The target is a polyhydroxyalkanoic acid system protein from Gammaproteobacteria.

Target sequence: MSNIHVKRELDLNAEQCSALAEKLLDKLTAKFGGSYKPDGENYRYRHTAGVDATVEPRAGELTVNVKLGFMTRALAPQLEREMNKVLDEHLPA

Starting nanobody, numbered sequentially along its chain like the target: QVQLVESGGGLVQAGGSLRLSCAASGRTSSIVIMGWFRQAPGKEREFVAAIVLAFGLKYYADSVKGRFTISRDNAKNTVYLQMNSLKPEDTAVYYCAASLRDSEGVEEEYFDYWGQGTQVTVSS

This is the structural model for those sequences.
């Protein structure tokens, strides 16, 4: 079960959604550290402080699932706000 | 591979303050959580405070909330415990501890590295 689930329907093709996924993950990494790697069509982000996220870009859609460890679950509201902020800034209104 | 050294302990009167420091060395970039525990004579070692370094999340034992503050200086790999309104019950050896992974709580078995301890004595 994820602690955070974000799904956005987008007027973007698969390559554009992948680029958006990378922008989101670059900002997450810059702000909090950690790292991400491609995982098939998806991206997997990990931070040893207990953050484990999967970003699933598809044609017309971006899905993000985040699992938070016991000591980091208080981060969920802040992390969700930051992710939504990045997505809002990089999408047409 | 991580070494922790506490300092700042001493003798203080009830109501007084002390600031403990814990300097980390070695593979410090791998540290996820740093914290403080204490052990009074004849008692088990107990949790005092912890900080998740990357996110600045802070946790305190109920017995010290409002009186103690944990903080950090990542540039120097140092964590501090500011102890105010000290009571004789705070008398203990204070240990710095570090964990390299997120944990399921603040029990001492979740911490991988420990300092040698510094004595804090609070007189009436």
């Amino acid at each position: 079960m994820s602690n955070i689930h974000v799904k956005r329907e987008l007027d973007l093709n698969a390559e554009q959604c992948s680029a958006l996924a990378e922008k989101l993950l670059d900002k997450l990494t810059a702000k909090f550290g950690g790292s991400y790697k491609p995982d098939g069509e998806n991206y997997r982000y990990r931070h040893t402080a207990g953050v484990d996220a999967t970003v699933e870009p598809r044609a017309g859609e971006l899905t993000v699932n985040v699992k938070l460890g016991f000591m980091t679950r208080a981060l969920a509201p802040q992390l969700e706000r930051e992710m939504n902020k990045v997505l809002d800034e990089h999408l047409p209104a | 591979q991580v070494q922790l050294v506490e300092s700042g302990g001493g003798l203080v009167q009830a109501g007084g303050s002390l600031r403990l420091s814990c300097a980390a060395s070695g593979r410090t970039s791998s540290i996820v959580i740093m914290g403080w525990f204490r052990q009074a004579p004849g008692k088990e070692r107990e949790f005092v405070a912890a900080i998740v370094l990357a996110f600045g999340l802070k946790y305190y034992a109920d017995s010290v909330k409002g009186r103690f503050t944990i903080s950090r200086d990542n540039a120097k790999n140092t964590v501090y415990l500011q102890m105010n309104s000290l009571k004789p019950e705070d008398t203990a050896v204070y240990y710095c501890a570090a964990s390299l992974r997120d944990s399921e709580g603040v029990e001492e078995e979740y911490f991988d590295y420990w300092g040698q301890g510094t004595q804090v004595t609070v007189s009436s």

All structures and outcomes here are computed rather than measured, with the effect of each edit inferred from predictions of the complex.

The first mutant combines Phe55Thr in CDR2 with Ser103Ala in CDR3, and it ranks lower than the starting design. The binder's Phe55 originally rests against the target's Phe32, His47, Ala49, Val51, Thr72 and Leu75, while Ser103 only grazes target Phe70 and Met71. The mutant has no reliable predicted pose. Threonine is probably too short and polar for the largely nonpolar patch that the ring covers, though the second edit may contribute.

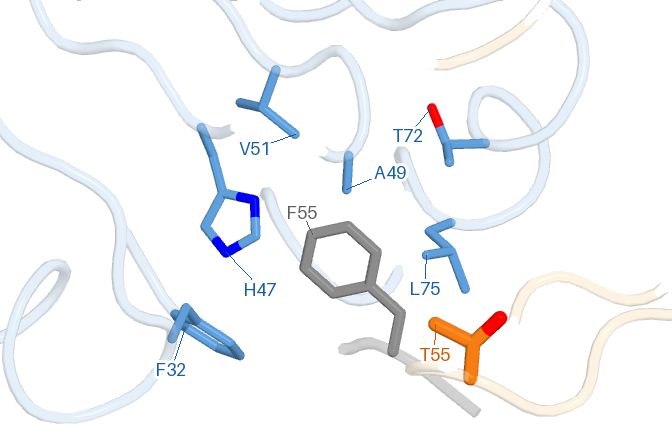
Phe55Thr beside target Phe32, His47 and Leu75, with the old side chain gray, the new one orange and target residues blue. Only one of the repeated predictions is pictured each time, with dashes for its possible hydrogen bonds; a bond that most other predictions lack is treated as absent in the text.

Pairing Phe55Tyr with Ser103Phe also brings a predicted loss, and the model cannot place the binder with confidence. Tyrosine keeps the ring but adds a hydroxyl, which may lack room or a hydrogen-bonding partner near target Phe32 and Val51. Equally, a bulky phenylalanine at binder position 103 could crowd the target's Met71 loop.

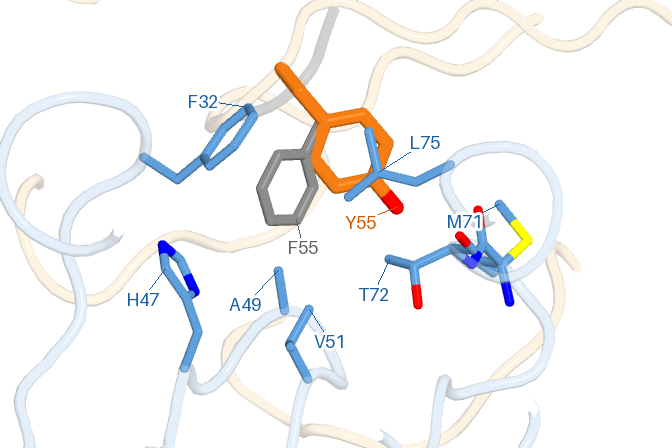
Phe55Tyr near target Phe32, Val51 and Leu75, with the mutant laid onto the earlier design's pose.

With Val32Leu in CDR1 and Phe55Asp, computed binding goes down. The binder's Val32 lies against Thr48 and Ala49 in a target loop, where leucine would need more space. Aspartate would put a charge beside target Phe32 and Leu75, and shedding its water there is likely to be costly. No dependable pose emerges to test either idea.

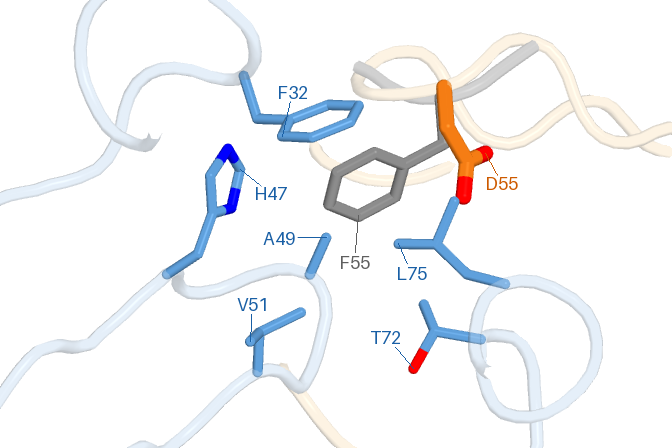
Phe55Asp near target Phe32, His47 and Leu75, overlaid on the earlier design's pose.

The mutant carrying Ile33Thr in CDR1 and Tyr59Arg in CDR2 comes out behind in the prediction. Both original side chains touch the target's Met71, and Tyr59 also forms a hydrogen bond to its backbone. The mutant's placement is uncertain, but trading an aromatic ring for a flexible, charged chain plausibly sacrifices both packing and a well-aimed bond. Threonine also offers Met71 less nonpolar surface than isoleucine.

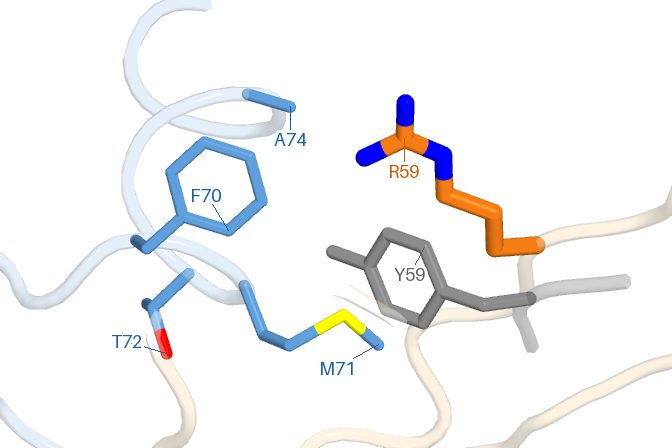
Tyr59Arg beside target Phe70, Met71, Thr72 and Ala74.

Phe55Leu together with Tyr59Val ranks lower, again without a trustworthy pose. Leucine keeps binder position 55 hydrophobic, although its branched shape may fit the patch around target Phe32 poorly. Valine has no hydroxyl and cannot reproduce the bond from Tyr59 to the target's Met71 backbone. That loss alone might account for the result, so leucine is not ruled out.

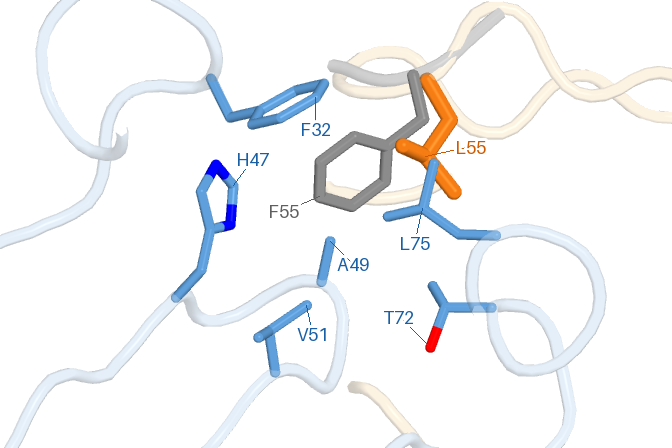
Phe55Leu near target Phe32, Val51 and Leu75, superimposed on the earlier design's pose.

Two CDR3 edits, Glu104Asp and Val106Thr, leave computed binding about level. Aspartate skims the target's Phe70 as glutamate does, and threonine, similar in shape to valine, keeps the contact with target Met71. The binder's Asp102 also comes to lie against Met71. These conservative edits seem to be tolerated without offering an advantage, and the starting sequence remains the best design so far.

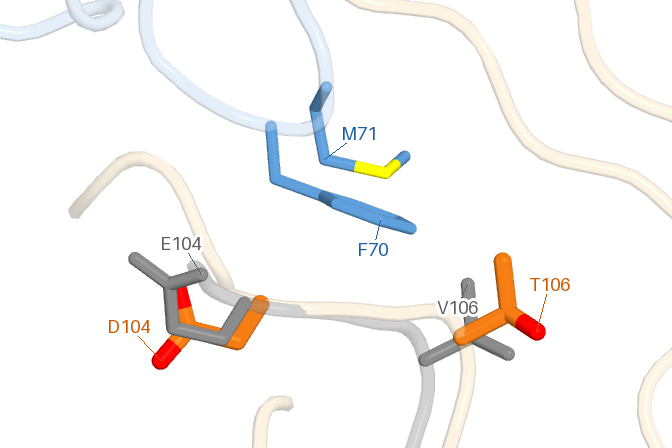
Val106Thr and Glu104Asp beside target Phe70 and Met71.

Ala54Pro in CDR2 and Gly105Arg in CDR3 give a predicted loss. The original residues make only glancing contact, Ala54 with target Phe32 and His47, and Gly105 with target Phe70 and Met71. Such light contacts explain little, and the mutant's pose is unresolved. Proline may bend the backbone next to the binder's Phe55, or the large, charged arginine may disturb CDR3.

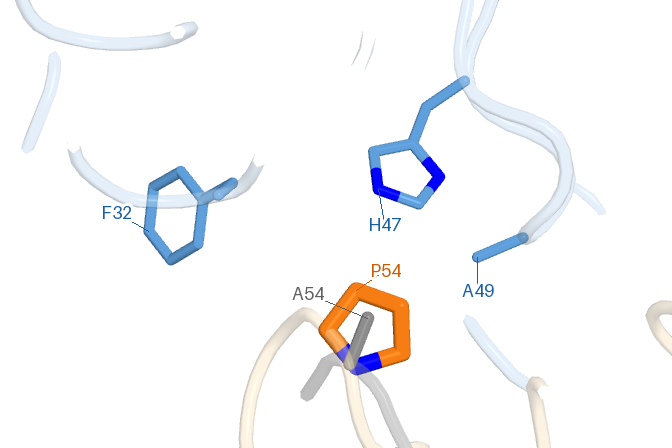
Ala54Pro near target Phe32, His47 and Ala49.

The next mutant combines Ile33Val, Phe55Met and Asp102Ser, and it comes out ahead in the prediction. On the binder, Val33 keeps the contact with target Met71. Met55 still meets target Phe32, His47, Ala49 and Leu75, but not Val51 or Thr72. In CDR3, Asp102 originally lies against target Ala49, Gly50 and Gly69 and hydrogen-bonds to the backbone of Phe70 and Met71. Ser102 retains the Ala49 contact and a backbone-to-backbone bond with target Thr48, gives up the rest, and gains a bond to the Ala49 backbone.

Fewer contacts can therefore accompany a better prediction. Flexible methionine may settle more comfortably than a rigid ring, and serine may avoid the cost of burying a charge. The edits cannot be credited separately, and all three carry forward in the best design so far.

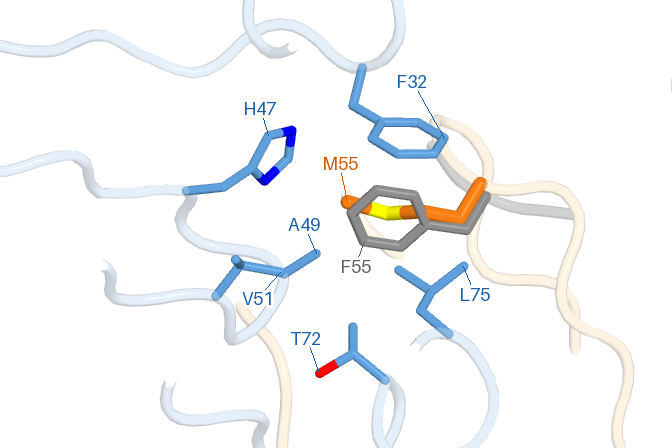
Phe55Met among target Phe32, His47, Ala49, Val51, Thr72 and Leu75.

Adding Ser103Pro and Val106Leu in CDR3 produces a large predicted gain. In the preceding design, both positions only brush the target. Now Pro103 sits against target Met71, and the longer Leu106 reaches both Phe70 and Met71. Nonpolar side chains suit these greasy loop residues, and proline may also hold CDR3 in a useful shape. The pair seems to outweigh the loss of the backbone bond between binder Ser102 and target Thr48, and both edits are kept.

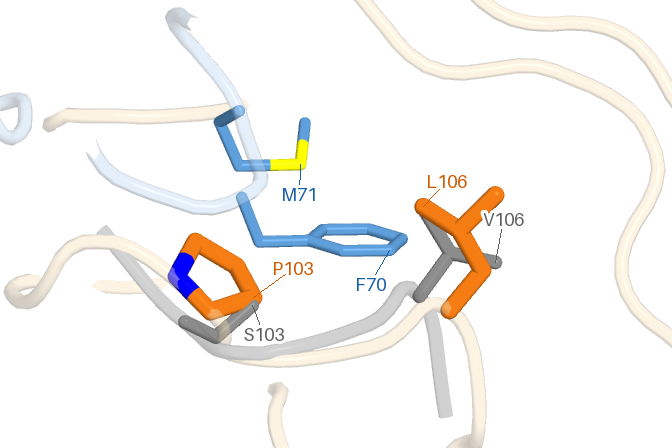
Val106Leu and Ser103Pro beside target Phe70 and Met71.

Computed binding goes up with Gly105Gln and Glu109Arg, both in CDR3. The contacts do not explain why: Gln105 grazes target Phe70 just as glycine does, and neither residue at position 109 touches the target consistently. Replacing glycine might steady the loop, or arginine might offset the acidic residues around it. Both edits join the best design so far, from which the following mutants are made.

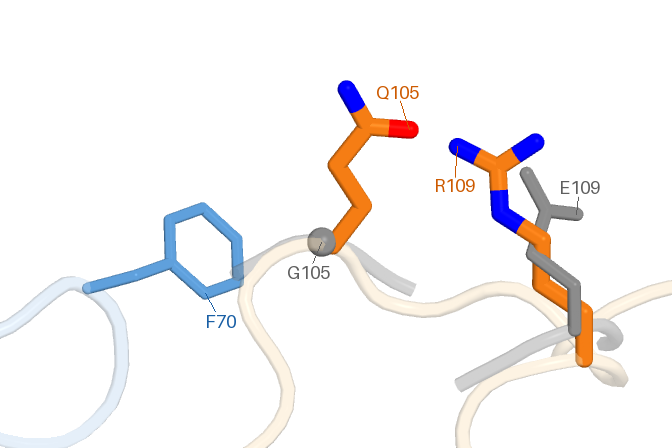
Gly105Gln and Glu109Arg shown with target Phe70.

Leu57Asp in CDR2, combined with Glu104Arg, ranks far lower. In the best design so far, Leu57 rests against the target's Thr72 and the helix residue Leu75, whereas Glu104 makes only light contact with target Phe70. The model finds no convincing pose for the mutant. Replacing a hydrophobic contact with a charge is a likely cause, although the charge reversal in CDR3 could also matter.

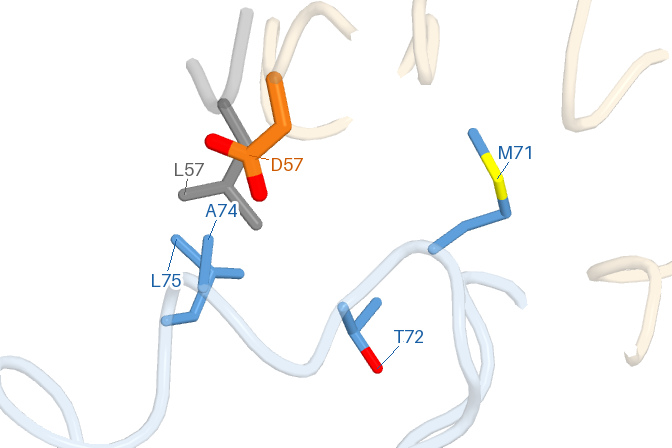
Leu57Asp near target Met71, Thr72, Ala74 and Leu75.

A mutant with Ser102Val, Pro103Gly and Leu106Val suffers a large predicted loss and has no settled pose. Valine at binder position 102 lacks the hydroxyl that can bond to the target's Ala49 backbone. Glycine removes the proline ring from target Met71 and loosens the loop, while the shorter Val106 presumably falls short of target Phe70. Any of these could undermine CDR3.

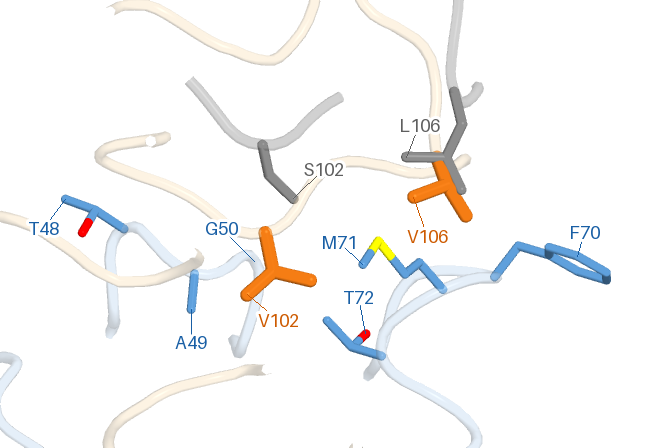
Ser102Val and Leu106Val near target Ala49, Phe70 and Met71.

With Val52Phe in CDR2, Ser102Arg and Leu106Ile, computed binding goes down sharply. The binder's Val52 touches target Met71 and Ser102 sits against target Ala49, so much larger side chains may simply not fit. Isoleucine branches closer to the backbone than leucine and may meet target Phe70 differently. Because the pose is uncertain, crowding remains an inference.

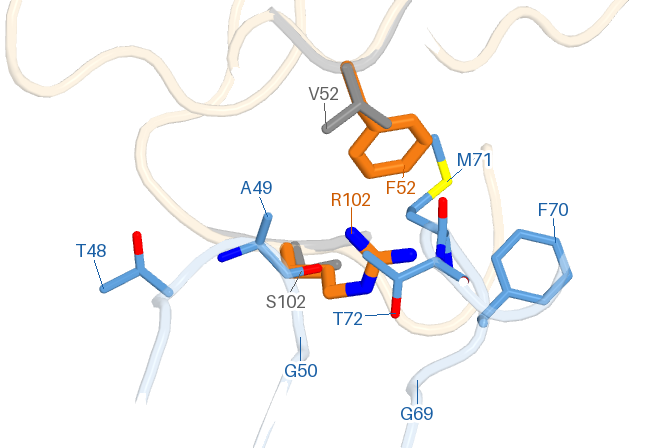
Ser102Arg and Val52Phe near target Ala49, Gly50 and Met71, with the mutant laid onto the earlier design's pose.

Met55Phe, Ser102Asp and Pro103Ser restore three starting residues, and the mutant comes out far behind in the prediction. It has no reliable pose, although it retains Leu106, Gln105 and Arg109. The edits remove the proline that meets target Met71 and the serine that bonds to target Ala49, and they return a rigid ring to binder position 55. The retained edits appear unable to compensate.

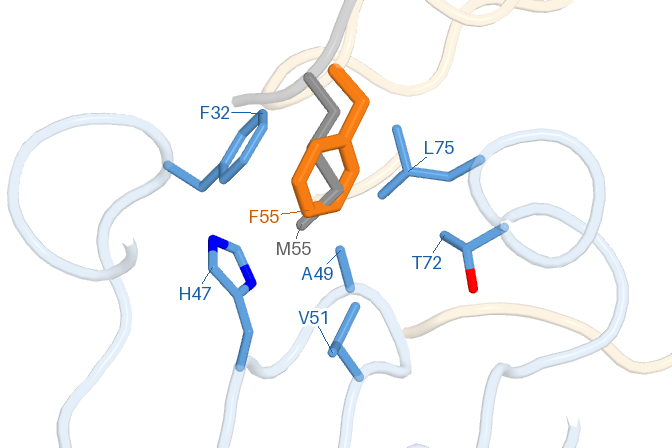
Met55Phe beside target Phe32, His47, Val51 and Leu75.

Leu57Phe with Pro103Leu ranks much lower, and the binder's placement becomes doubtful. Both new residues are hydrophobic, so that property alone is evidently not enough. Phenylalanine may be too broad for the place leucine fills beside target Thr72 and Leu75. Leucine at position 103 could in principle touch target Met71, but it cannot restrain the backbone as proline does.

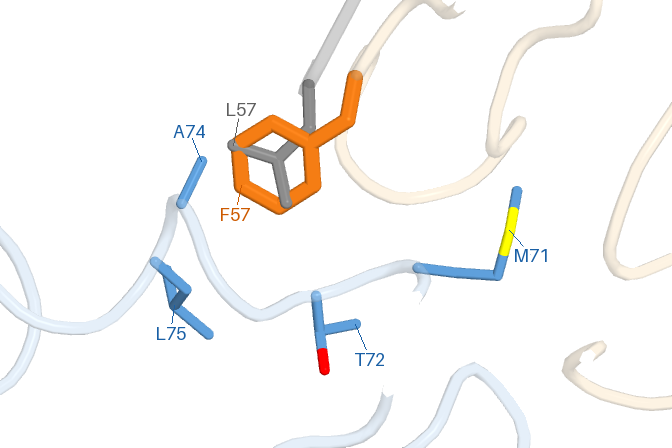
Leu57Phe near target Met71, Thr72, Ala74 and Leu75.

The combination of Val33Asp and Leu57Gly gives a large predicted loss. Here the new contacts can be read. Asp33 still lies against target Met71, but now presents a charge to a nonpolar side chain. Gly57 loses target Thr72 and scarcely reaches Leu75, and the binder's Met55 loses its contact with target Ala49. A poor chemical match and thinner CDR2 packing probably both contribute.

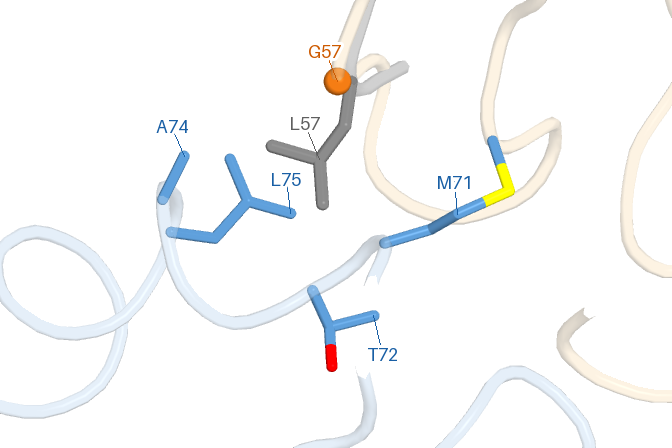
Leu57Gly near target Met71, Thr72, Ala74 and Leu75.

Computed binding falls steeply for Met55Phe, Ser102Asp and Glu104Tyr. Phe55 covers the same target residues as methionine and adds Val51. Asp102 leaves target Ala49, lies against Gly69, Phe70 and Met71, and bonds to the backbone of the latter two. Tyr104, like glutamate, only skims target Phe70. The added contacts do not explain the loss. Since Pro103 is retained, the result is consistent with a preference for Met55, Ser102 or both, though tyrosine's role cannot be separated.

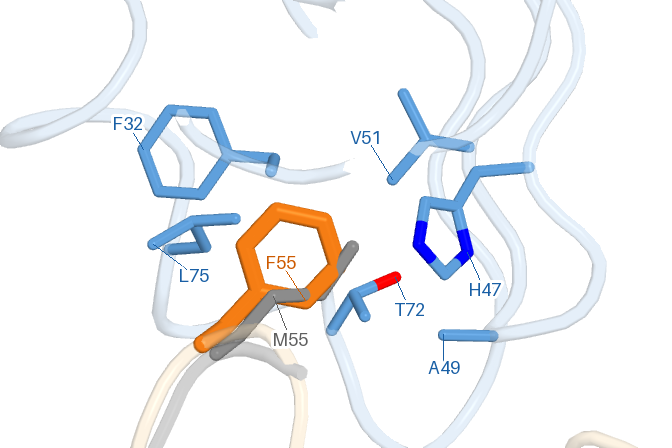
Met55Phe among target Phe32, His47, Ala49, Val51, Thr72 and Leu75.

Val52Tyr, Leu57Phe and Gln105Ser together rank far lower, with no dependable pose. Two aromatic rings replace smaller CDR2 side chains that touch target Met71, Thr72 and Leu75. Both positions have fared poorly with rings in earlier mutants, which suggests limited space, though always alongside other edits. Gln105 only brushes target Phe70, so the contacts say little about its replacement.

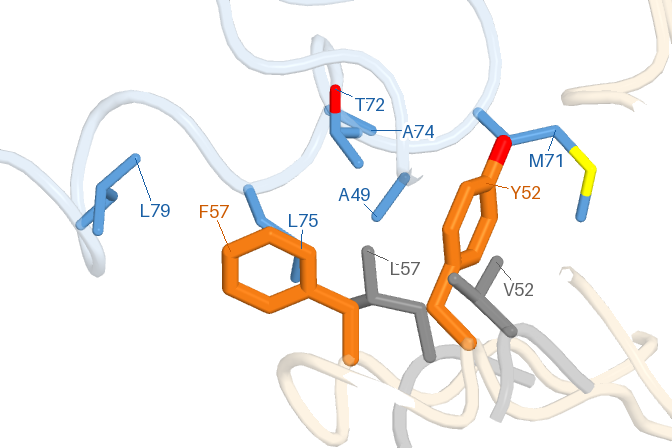
Leu57Phe and Val52Tyr near target Met71, Thr72 and Leu75.

The mutant with Val52Pro, Ala54Pro and Ser102Gly comes out far behind in the prediction, and its pose is unresolved. The binder's Val52 normally meets target Met71, while Ala54 grazes target Lys31, Phe32 and His47. Two prolines could distort the loop that presents Met55 and Leu57. Glycine, meanwhile, removes the serine side chain beside target Ala49.

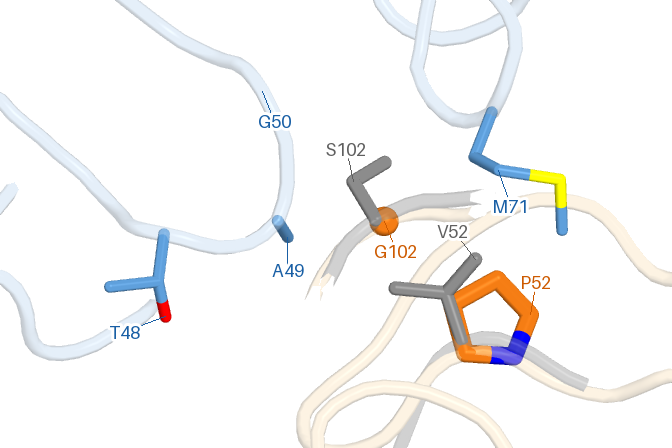
Ser102Gly and Val52Pro near target Thr48, Ala49 and Met71, overlaid on the earlier design's pose.

The best design overall carries Ile33Val, Phe55Met, Asp102Ser, Ser103Pro, Gly105Gln, Val106Leu and Glu109Arg. It ranks far higher than the starting design, and its interface is predicted with confidence.

Final sequence: QVQLVESGGGLVQAGGSLRLSCAASGRTSSIVVMGWFRQAPGKEREFVAAIVLAMGLKYYADSVKGRFTISRDNAKNTVYLQMNSLKPEDTAVYYCAASLRSPEQLEERYFDYWGQGTQVTVSS

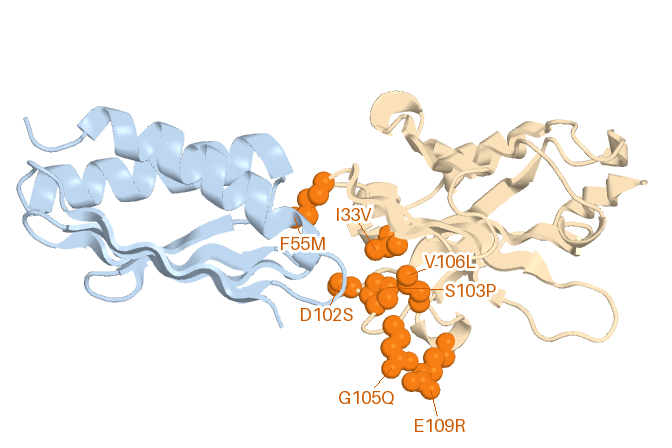
The whole final complex, with the target pale blue, the binder pale orange and side chains that differ from the start as orange spheres.

The predictions favor a binder that surrounds the target's Met71 with modestly sized nonpolar side chains: Val33, Val52, Pro103 and Leu106, the last also reaching target Phe70. Binder Tyr59 adds a ring against Met71 and a hydrogen bond to its backbone. The target patch of Phe32, His47, Ala49, Thr72 and Leu75 is best served by flexible methionine at binder position 55, with Leu57 beside it. At the target's Thr48 and Ala49 loop, the predictions favor compact residues, namely binder Val32 and a small, neutral hydrogen-bonding Ser102. Gln105 and Arg109 are favored as a pair for reasons the contacts do not reveal.

The predictions argue against charges at binder positions 33, 55, 57 and 59, aromatic rings at 52 and 57, prolines at 52 and 54, and glycine at 57, 102 or 103. Because every mutant combines edits, these preferences are better supported as a pattern than one by one: close nonpolar packing and well-placed bonds to the target backbone appear to matter more than a longer list of contacts.